# Nanobody edits against a putative glucose-6-phosphate 1-epimerase

A loop glutamate, contacted by both CDR1 and CDR2 of the starting nanobody, was the most distinctive residue of this site on a putative glucose-6-phosphate 1-epimerase from Micrococcales. All structures were modelled, so every effect on binding is a prediction rather than a measurement.

Target sequence: MTTLPPPRQITGTAATASVYDQGAHLVAWTPDGAGPVLWCSEHTLLEEGVAIRGGVPICLPWFGPGRSGDRKPSHGPARITPWRLVEEGPGTVTYAVTGAELGVADLEATYVVEAGERLTLSLTVANTGADELTYEEALHAYLTVGDVRQVTVEGLDRASYVDKTDQGRTHRQEGPLRLTRETDRVYRSACAVTVVDPVLGRRLRVAKTGSASTIVWNPWADKAAQMSDLGDDEWTGMLCVEGGNVMADEITLAPGDRHTLRYELEVLPL

Starting nanobody: QVQLVESGGGLVQPGRSLRLSCAASGYTFSIYIMAWYRQAPGKQRELVASISRKGYTKYADSVKGRFTISRDNGKNTVYLQMNSLKPEDTAVYYCNVLFYNYWGQGTQVTVSS

The two are predicted to dock like this:
């Protein structure tokens, strides 16, 4: 098995970031004066063709097992395929990948990471074929939290969601979210989300455009124990708050059309 | 300012041992994963070993069973014990804060008869 080379380092005036070319996979964003913001498993494999457990995986062109329920690999090939570096500048990097490189339909994906006082992630998918393109996408961000059992997630009140821990049944969020068990929810919400973290003494604000879905995930103890790339107790320090267009909110593009999913992350005081 | 300083490299015969040290300063050592990378002439830098905050270790297949990574959070130091050295272990060895752009200057290890 071939290990990944070290990640590419992106240095700006207000922050640094680290990105693997495989998956255009952002693993660290360090705004000046902040501790860890993105979370990576201490048990993750760093190997060619193997997904990294942490950072911001790109799920493309399907989410999970896809709409058919049987697509492989899970979350699509984008996160296990090397992307081409197109441009690099102070605090910024641009990657591209084609459908041919992913082994899928005629498309081109362009991903821009802007690492400043805020983190901005822009995923643009263009239909380069002659037929209609339908796809799912997600920026599967892993956030560092002090203790997921003590955070409060704000911004999802009254949003309907599919609960993957409840046979995919639809529910509606009432009030802010506090996690008390395995949580795997696909919210139909374009709203900003704030993770209030009293243990780390901070808030993390996630704002999105071009994102009809918000996914919240923590495996909890039992699921974490079943995952070889996640330490049995590491689940307490992470929370996924993802932006995307998945399931009922999948994207359909006419030939020549494009769509941009934008995900912004900001570290705020309590 | 983050600073990582490697030491302990040298020229040794195959089958012998070396212990590398990496002294760290300028950041909260205990909350980060520490790693050793190596770079042989003409090759890309490769991950050799990593050690988590709580002491969980991982190794490249090529060194598993011969190398041991350890850390002393009280001394802000990470170590690489290299046993049963082979000529193919010849490289510059770098200490790194895994996932971050904090690198030492490297220490040369040469294994040759």
């Amino acid at each position: 098995m071939t290990t990944l080379p070290p990640p590419r380092q992106i240095t700006g005036t207000a922050a640094t970031a680290s990105v693997y070319d495989q998956g255009a996979h952002l693993v660290a964003w360090t705004p000046d004066g902040a501790g860890p913001v993105l979370w990576c498993s201490e048990h993750t494999l760093l190997e060619e063709g193997v997904a990294i457990r942490g950072g911001v995986p790109i799920c493309l062109p399907w989410f999970g097992p896809g709409r058919s329920g049987d697509r492989k690999p899970s979350h699509g090939p984008a996160r296990i395929t090397p992307w081409r570096l197109v441009e690099e500048g102070p605090g910024t990097v641009t990657y591209a990948v084609t459908g041919a490189e992913l082994g899928v339909a005629d498309l081109e994906a362009t991903y821009v990471v802007e690492a400043g006082e805020r983190l901005t992630l822009s995923l643009t998918v263009a239909n380069t074929g002659a037929d209609e393109l339908t796809y799912e996408e997600a920026l599967h961000a892993y956030l560092t939290v002090g203790d997921v059992r003590q955070v409060t997630v704000e911004g999802l009140d009254r949003a309907s969601y599919v609960d993957k821990t409840d046979q995919g049944r639809t529910h509606r969020q009432e009030g802010p979210l506090r996690l008390t068990r395995e949580t795997d929810r696909v919210y139909r919400s374009a709203c900003a989300v704030t993770v209030v973290d009293p243990v780390l003494g901070r808030r993390l604000r996630v704002a999105k455009t071009g994102s009809a879905s918000t996914i919240v995930w923590n495996p909890w103890a039992d699921k974490a124990a079943q995952m070889s790339d996640l330490g049995d107790d590491e689940w307490t320090g992470m929370l996924c708050v993802e932006g995307g267009n998945v399931m009922a909110d999948e994207i359909t593009l006419a030939p020549g059309d494009r769509h941009t999913l934008r995900y912004e992350l900001e570290v705020l005081p309590l | 300012q983050v600073q990582l300083v490697e030491s302990g490299g040298g020229l040794v015969q195959p089958g012998r041992s070396l212990r590398l040290s990496c002294a760290a300063s300028g950041y909260t050592f205990s909350i980060y994963i520490m790693a050793w990378y190596r770079q042989a002439p003409g090759k890309q830098r490769e991950l050799v070993a990593s050690i988590s905050r709580k002491g969980y270790t991982k190794y490249a297949d090529s060194v598993k069973g011969r190398f041991t990574i350890s850390r002393d959070n009280g001394k802000n130091t990470v170590y690489l014990q290299m046993n049963s050295l082979k000529p193919e272990d010849t490289a510059v060895y770098y200490c790194n804060v895994l996932f971050y752009n904090y690198w030492g200057q490297g220490t040369q290890v040469t294994v040759s008869s």

Numbering runs sequentially along each chain and follows no antibody scheme. The glutamate was target Glu42. Nearby, binder CDR2 met target His43, while CDR3 lay across neighbouring strands and loops. Every edit was made in the binder, on the best design so far, called the incumbent.

## Mutant 1

Together, p.Tyr32Trp, p.Ile33Glu and p.Asn101Asp were expected to weaken the complex greatly. Binder Tyr32 and Ile33 in CDR1 had rested on target Pro36 and Glu42, and Asn101 in CDR3 on target Gln9. The mutant had no reliable pose. Placing a carboxylate beside target Glu42 may have caused repulsion, though no edit was tested alone.

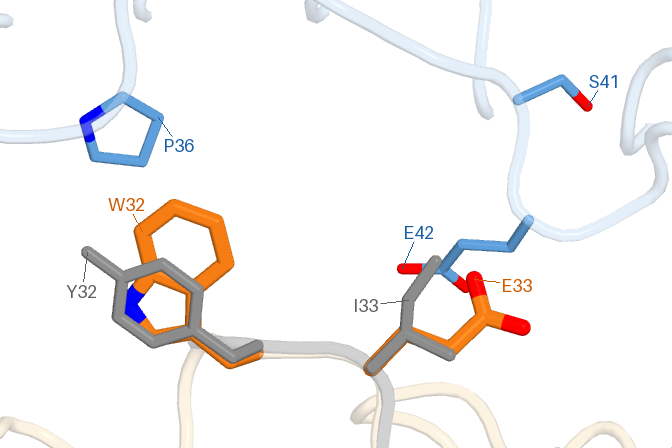
The p.Tyr32Trp and p.Ile33Glu edits, laid onto the earlier pose near target Pro36 and Glu42, with old side chains gray, new ones orange and target residues blue. These views use one predicted model apiece and draw its polar contacts as dashes; the text goes by what most predictions agree on, which may be fewer bonds.

## Mutant 2

The mutant carrying p.Tyr32Phe, p.Ser52Arg and p.Phe99Asn was predicted to perform far worse than the incumbent, and could not be placed with confidence. Binder Tyr32 had touched target Pro36, and Ser52 in CDR2 had hydrogen-bonded to target Glu42. Binder Phe99 in CDR3 had nestled against target Tyr20, Val27, Cys40 and Leu46, a largely nonpolar patch that a small amide would probably fill poorly.

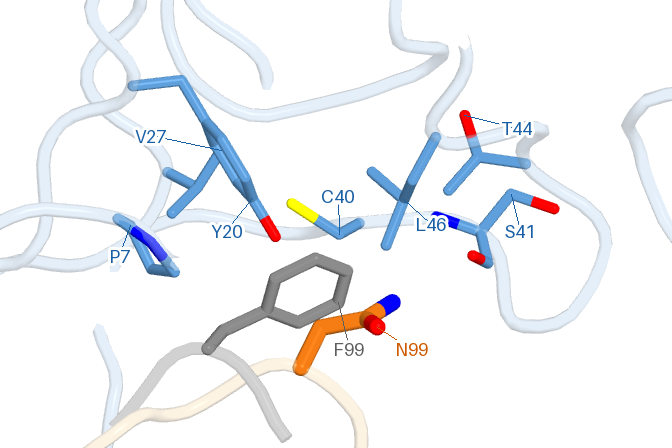
The p.Phe99Asn edit among target Tyr20, Val27, Cys40 and Leu46.

## Mutant 3

In the model, p.Arg53Lys with p.Tyr100Phe seemed inconsequential for binding. Binder Lys53 kept the salt bridge that arginine had made with target Glu42, and Phe100 lay against target Ala28 as tyrosine had. Charge and ring were both conserved, suggesting that the tyrosine hydroxyl added little. The incumbent stayed.

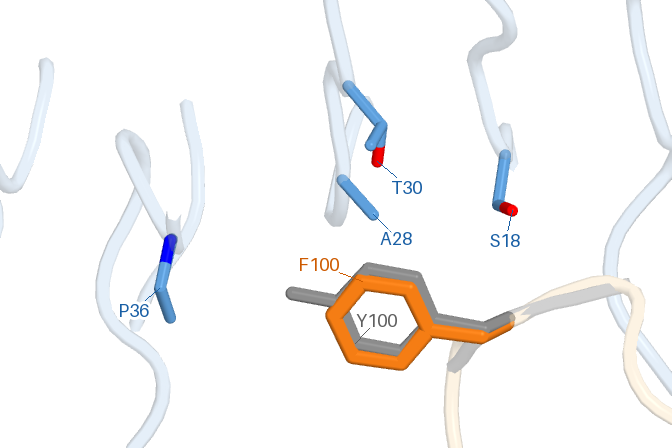
The p.Tyr100Phe edit beside target Ala28.

## Mutant 4

With p.Tyr56Asp, p.Phe99Leu and p.Asn101Met, computed binding fell far below the incumbent's, and no dependable pose emerged. The edits removed the CDR2 ring lying on target His43, the CDR3 ring in the nonpolar patch and the amide beside target Gln9. Leucine remains hydrophobic but lacks a broad, flat face, which may have contributed.

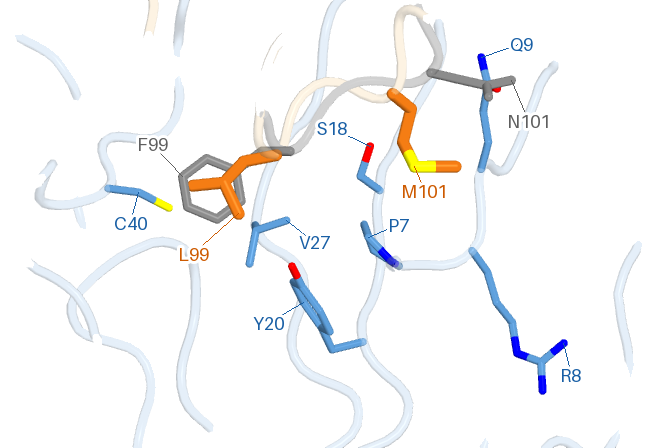
The p.Phe99Leu and p.Asn101Met edits near target Gln9, Tyr20 and Val27.

## Mutant 5

Once p.Ile33Val, p.Arg53Ser and p.Asn101Ser were made, the predicted interaction was strengthened, and this mutant became the incumbent. Binder Ser53 replaced the salt bridge to target Glu42 with hydrogen bonds from both its backbone and its side chain. Binder Val33 still touched that glutamate, and Ser101 still touched target Gln9.

Elsewhere, binder Ser52 lost its hydrogen bond to target Glu42, and Phe99 exchanged contact with target Tyr20 for Thr44. Shorter side chains may have let the loops settle more snugly, but the credit belonged to the set.

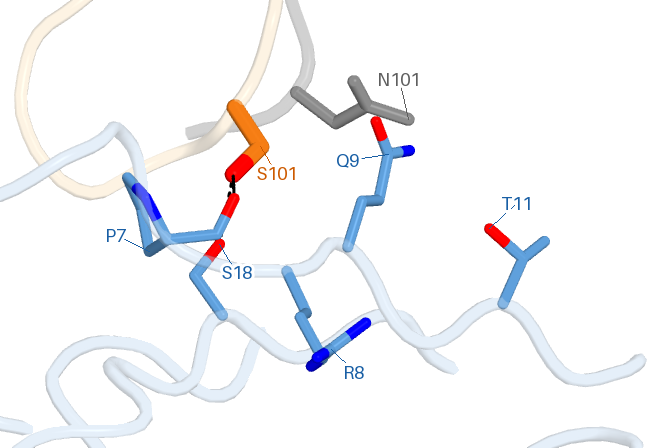
The p.Asn101Ser edit near target Pro7 and Gln9.

## Mutant 6

The mutant with p.Val33Tyr, p.Ser52Tyr and p.Leu98Phe was predicted to bind far worse, and its position was uncertain. Binder Val33 and Ser52 had both sat against target Glu42, and Leu98 in CDR3 against target Leu46. Three added rings plausibly crowded places that had held smaller side chains.

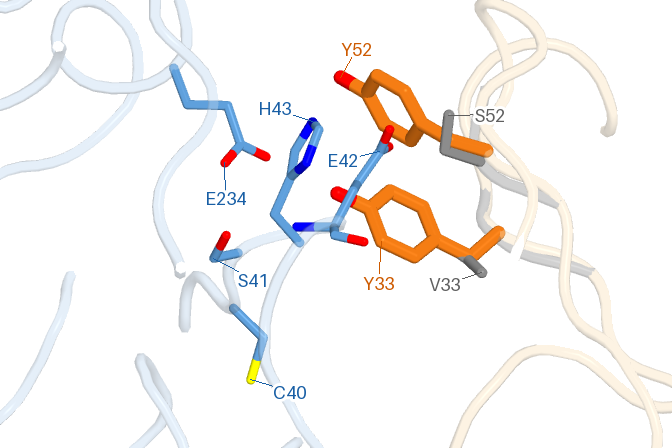
The p.Val33Tyr and p.Ser52Tyr edits, laid onto the earlier pose around target Glu42 and His43.

## Mutant 7

Combining p.Val33Ile, p.Lys54Phe and p.Ser101Asp was expected to weaken the complex severely, and gave no trustworthy pose. Binder position 33, beside target Glu42, merely regained its starting residue. Binder Lys54 had only grazed target Glu42 and Asp233, but its charge may have complemented those acids. Aspartate at binder position 101, next to target Gln9, was shared with mutant 1 and was another possible cause.

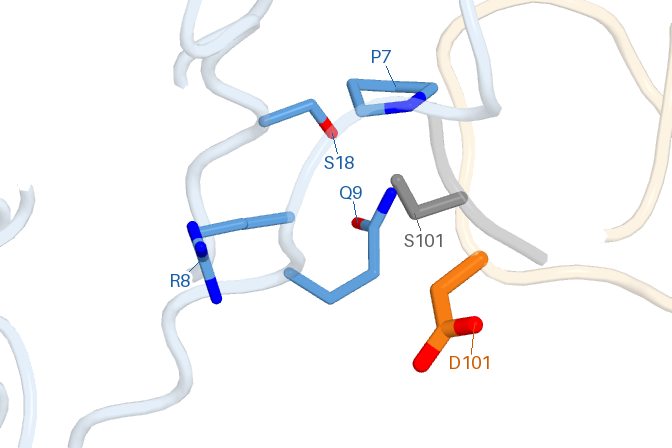
The p.Ser101Asp edit near target Arg8 and Gln9.

## Mutant 8

Against the target, the mutant with p.Tyr32Lys, p.Ser52Tyr and p.Ser53Ile performed far worse than the incumbent in the prediction, with no convincing placement. Binder Tyr32 had been only marginally in contact with target Pro36, whereas both serines had met target Glu42. Isoleucine has no hydroxyl to offer that carboxylate, and tyrosine at binder position 52 may again have been too bulky.

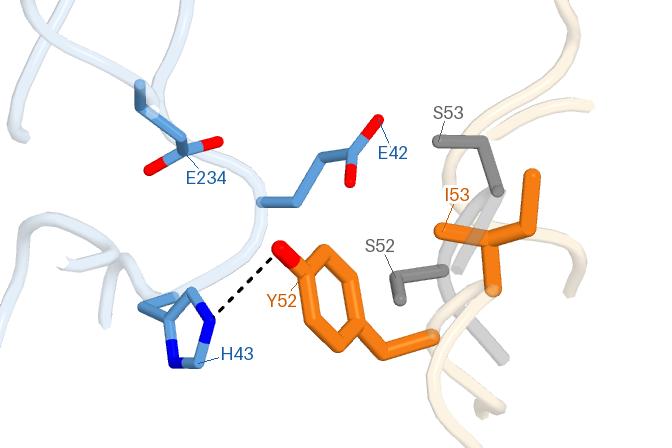
The p.Ser52Tyr and p.Ser53Ile edits beside target Glu42 and His43.

## Mutant 9

Placed in the incumbent, p.Ile31Ser, p.Tyr56Phe and p.Lys58Leu appeared favorable to predicted binding, and all were carried forward. Binder position 31 only brushed target Glu42 before and after, and Phe56 kept a ring on target His43. Binder Leu58 gave up lysine's hydrogen bonds to the backbone of target His43 and Thr44 and leaned on target Leu45 instead.

In the binder framework, Leu47 gained contact with target Thr3 and Leu46, and Asp61 hydrogen-bonded to the backbone of target Met1. The added nonpolar contact may have outweighed the lost bonds.

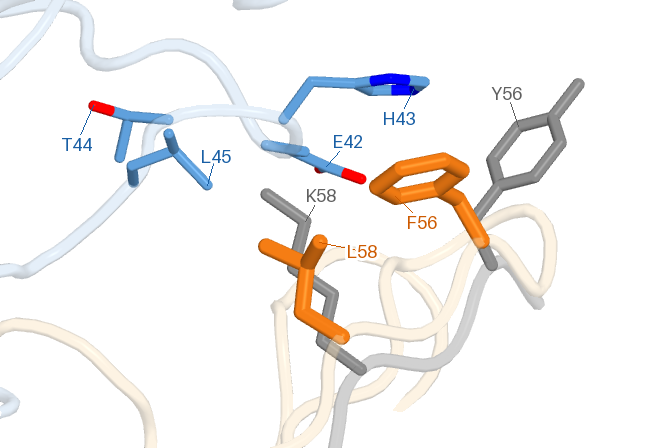
The p.Lys58Leu and p.Tyr56Phe edits along target His43, Thr44 and Leu45.

## Mutant 10

With p.Phe56Ile and p.Phe99Val, the mutant was computed to bind far less strongly than the incumbent, and its pose was unresolved. Binder Phe56 had covered target His43, while Phe99 had touched target Tyr20, Val27, Cys40, Thr44 and Leu46. Both replacements were hydrophobic, suggesting that size or shape also mattered at one or both positions.

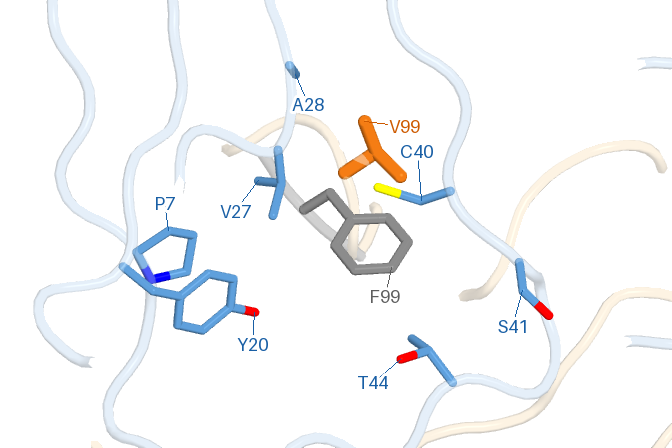
The p.Phe99Val edit among target Tyr20, Val27, Cys40 and Thr44.

## Mutant 11

After p.Leu58Arg and p.Ser101Thr, the modelled interaction grew stronger, making this the new incumbent. Binder Arg58 kept the contact with target Leu45 and restored a hydrogen bond to the backbone of target His43. Arginine can do both, having a nonpolar stem and a polar tip.

Binder Ser101 had bonded to target Gln9 through its backbone. Threonine bonded through its side chain and also reached target Pro7, presumably helped by its extra methyl. Binder Phe99 lost contact with target Tyr20. Either edit could have supplied the gain.

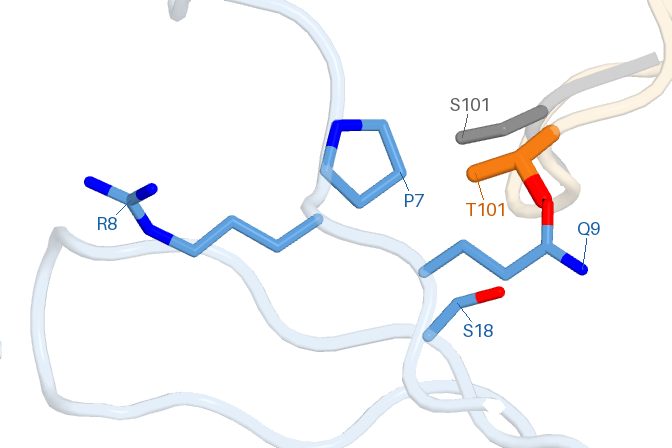
The p.Ser101Thr edit beside target Pro7 and Gln9.

## Mutant 12

The mutant bearing p.Ser53Arg and p.Arg58Lys was predicted to bind the target far worse. Binder Arg53 formed a salt bridge with target Glu42 in place of serine's hydrogen bonds. Binder Lys58 bonded to the backbone of target His43 and Thr44 but left Leu45, and Phe99 regained target Tyr20. The lost serine bonds and leucine contact may have mattered, though these exchanges did not readily explain so large a drop.

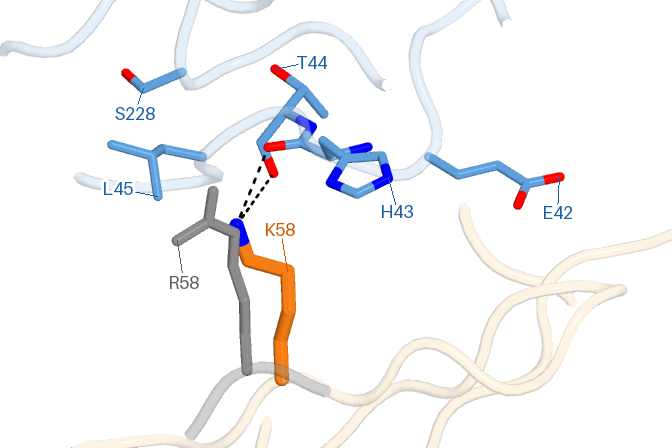
The p.Arg58Lys edit near target His43, Thr44 and Leu45.

## Mutant 13

The edits p.Ser53Gln, p.Phe99Ser and p.Tyr100Ile were expected to weaken the complex sharply, and no credible pose was found. They lengthened the short side chain bonded to target Glu42 and removed both CDR3 rings, which had lain on target Val27 and Ala28. Serine at binder position 99 would probably leave much of the nonpolar patch uncovered.

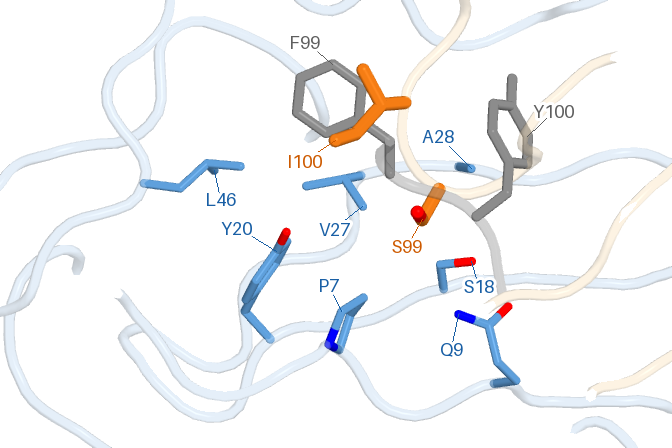
The p.Phe99Ser and p.Tyr100Ile edits near target Val27, Ala28 and Leu46.

## Mutant 14

With p.Ser53Arg, p.Arg58Lys and p.Leu98Tyr, predicted performance was far below the incumbent's. This repeated mutant 12's changes beside target Glu42 and His43 and added a ring where binder Leu98 had met target Leu46. Unlike mutant 12, it could not be confidently positioned, hinting that tyrosine fitted poorly there.

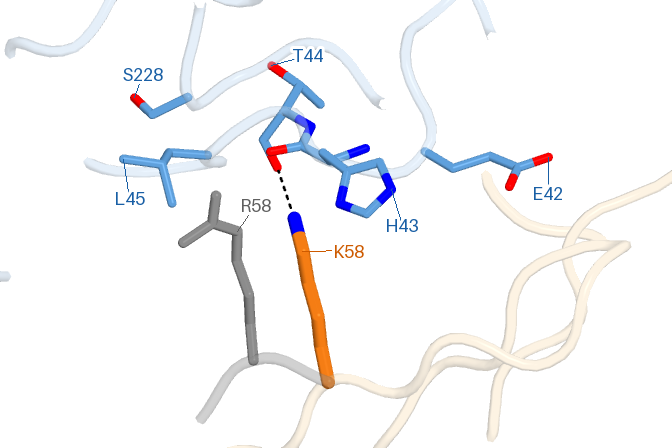
The p.Arg58Lys edit beside target His43, Thr44 and Leu45.

## Mutant 15

As a set, p.Ser52Asn, p.Phe56Asp and p.Tyr100Trp seemed highly unfavorable to computed binding, and the pose was unreliable. The binder side chains facing target Glu42 and Ala28 both grew. As in mutant 4, aspartate replaced the ring on target His43, sacrificing contact area and perhaps bringing a negative charge too near target Glu42.

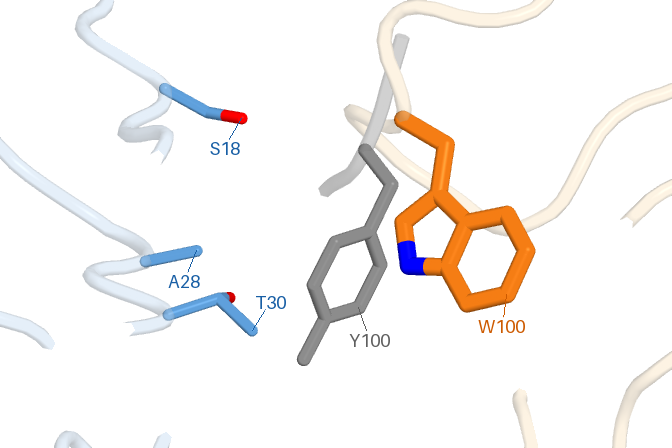
The p.Tyr100Trp edit, laid onto the earlier pose near target Ser18, Ala28 and Thr30.

## Mutant 16

The mutant with p.Ser52Ala and p.Ser53Arg was predicted to bind less strongly than the incumbent, and was not kept. Binder Ala52 touched target Glu42 as serine had. Binder Arg53 retained the backbone hydrogen bond to that glutamate and traded the hydroxyl's bond for a salt bridge. An exposed ion pair on a flexible side chain may be worth less than a short hydrogen bond, although the alanine could also have contributed.

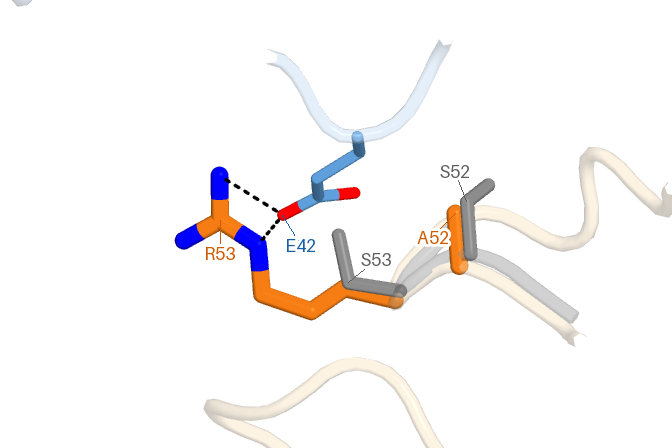
The p.Ser53Arg and p.Ser52Ala edits beside target Glu42.

## The resulting design

Mutant 11 was the best overall, with a confidently modelled interface and predicted binding far better than the start's. It carried p.Ile31Ser, p.Ile33Val, p.Arg53Ser, p.Tyr56Phe, p.Lys58Arg and p.Asn101Thr.

Final sequence: QVQLVESGGGLVQPGRSLRLSCAASGYTFSSYVMAWYRQAPGKQRELVASISSKGFTRYADSVKGRFTISRDNGKNTVYLQMNSLKPEDTAVYYCNVLFYTYWGQGTQVTVSS

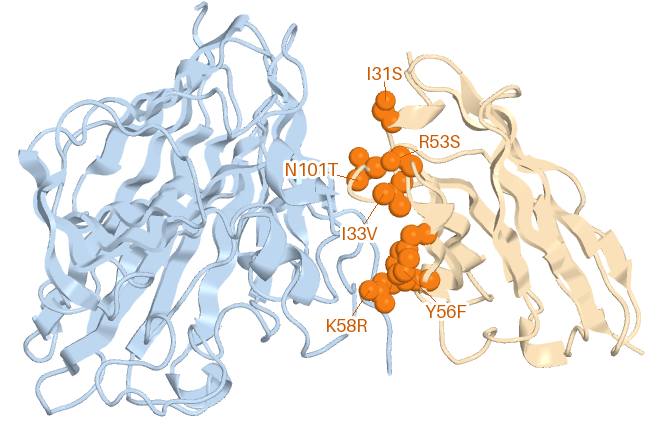
The whole final complex, with the target pale blue, the binder pale orange and the side chains that differ from the start as orange spheres.

## What this target wants from a binder

Around target Glu42, the predictions favored compact binder residues: valine at 33 and serines at 52 and 53, the last supplying hydrogen bonds. Along the same loop, they favored an aromatic ring at binder position 56 on target His43, and arginine at 58 to combine a backbone bond with contact on target Leu45.

In CDR3, they favored keeping Phe99 against target Val27, Cys40, Thr44 and Leu46, with its backbone bonded to target Ser18. Its preferred neighbours were leucine at 98, tyrosine or possibly phenylalanine at 100, and a small hydroxyl side chain, notably threonine, at 101 by target Pro7 and Gln9. Binder framework residues Tyr37, Arg45, Leu47, Asp61 and Trp103 completed the interface along the target's N-terminus.

The predictions disfavored mutants that lost the rings at binder positions 56 or 99, added bulk at 52 or 98, restored arginine at 53, or placed acids at 33, 56 or 101. Because edits always came in groups, each preference remains an inference.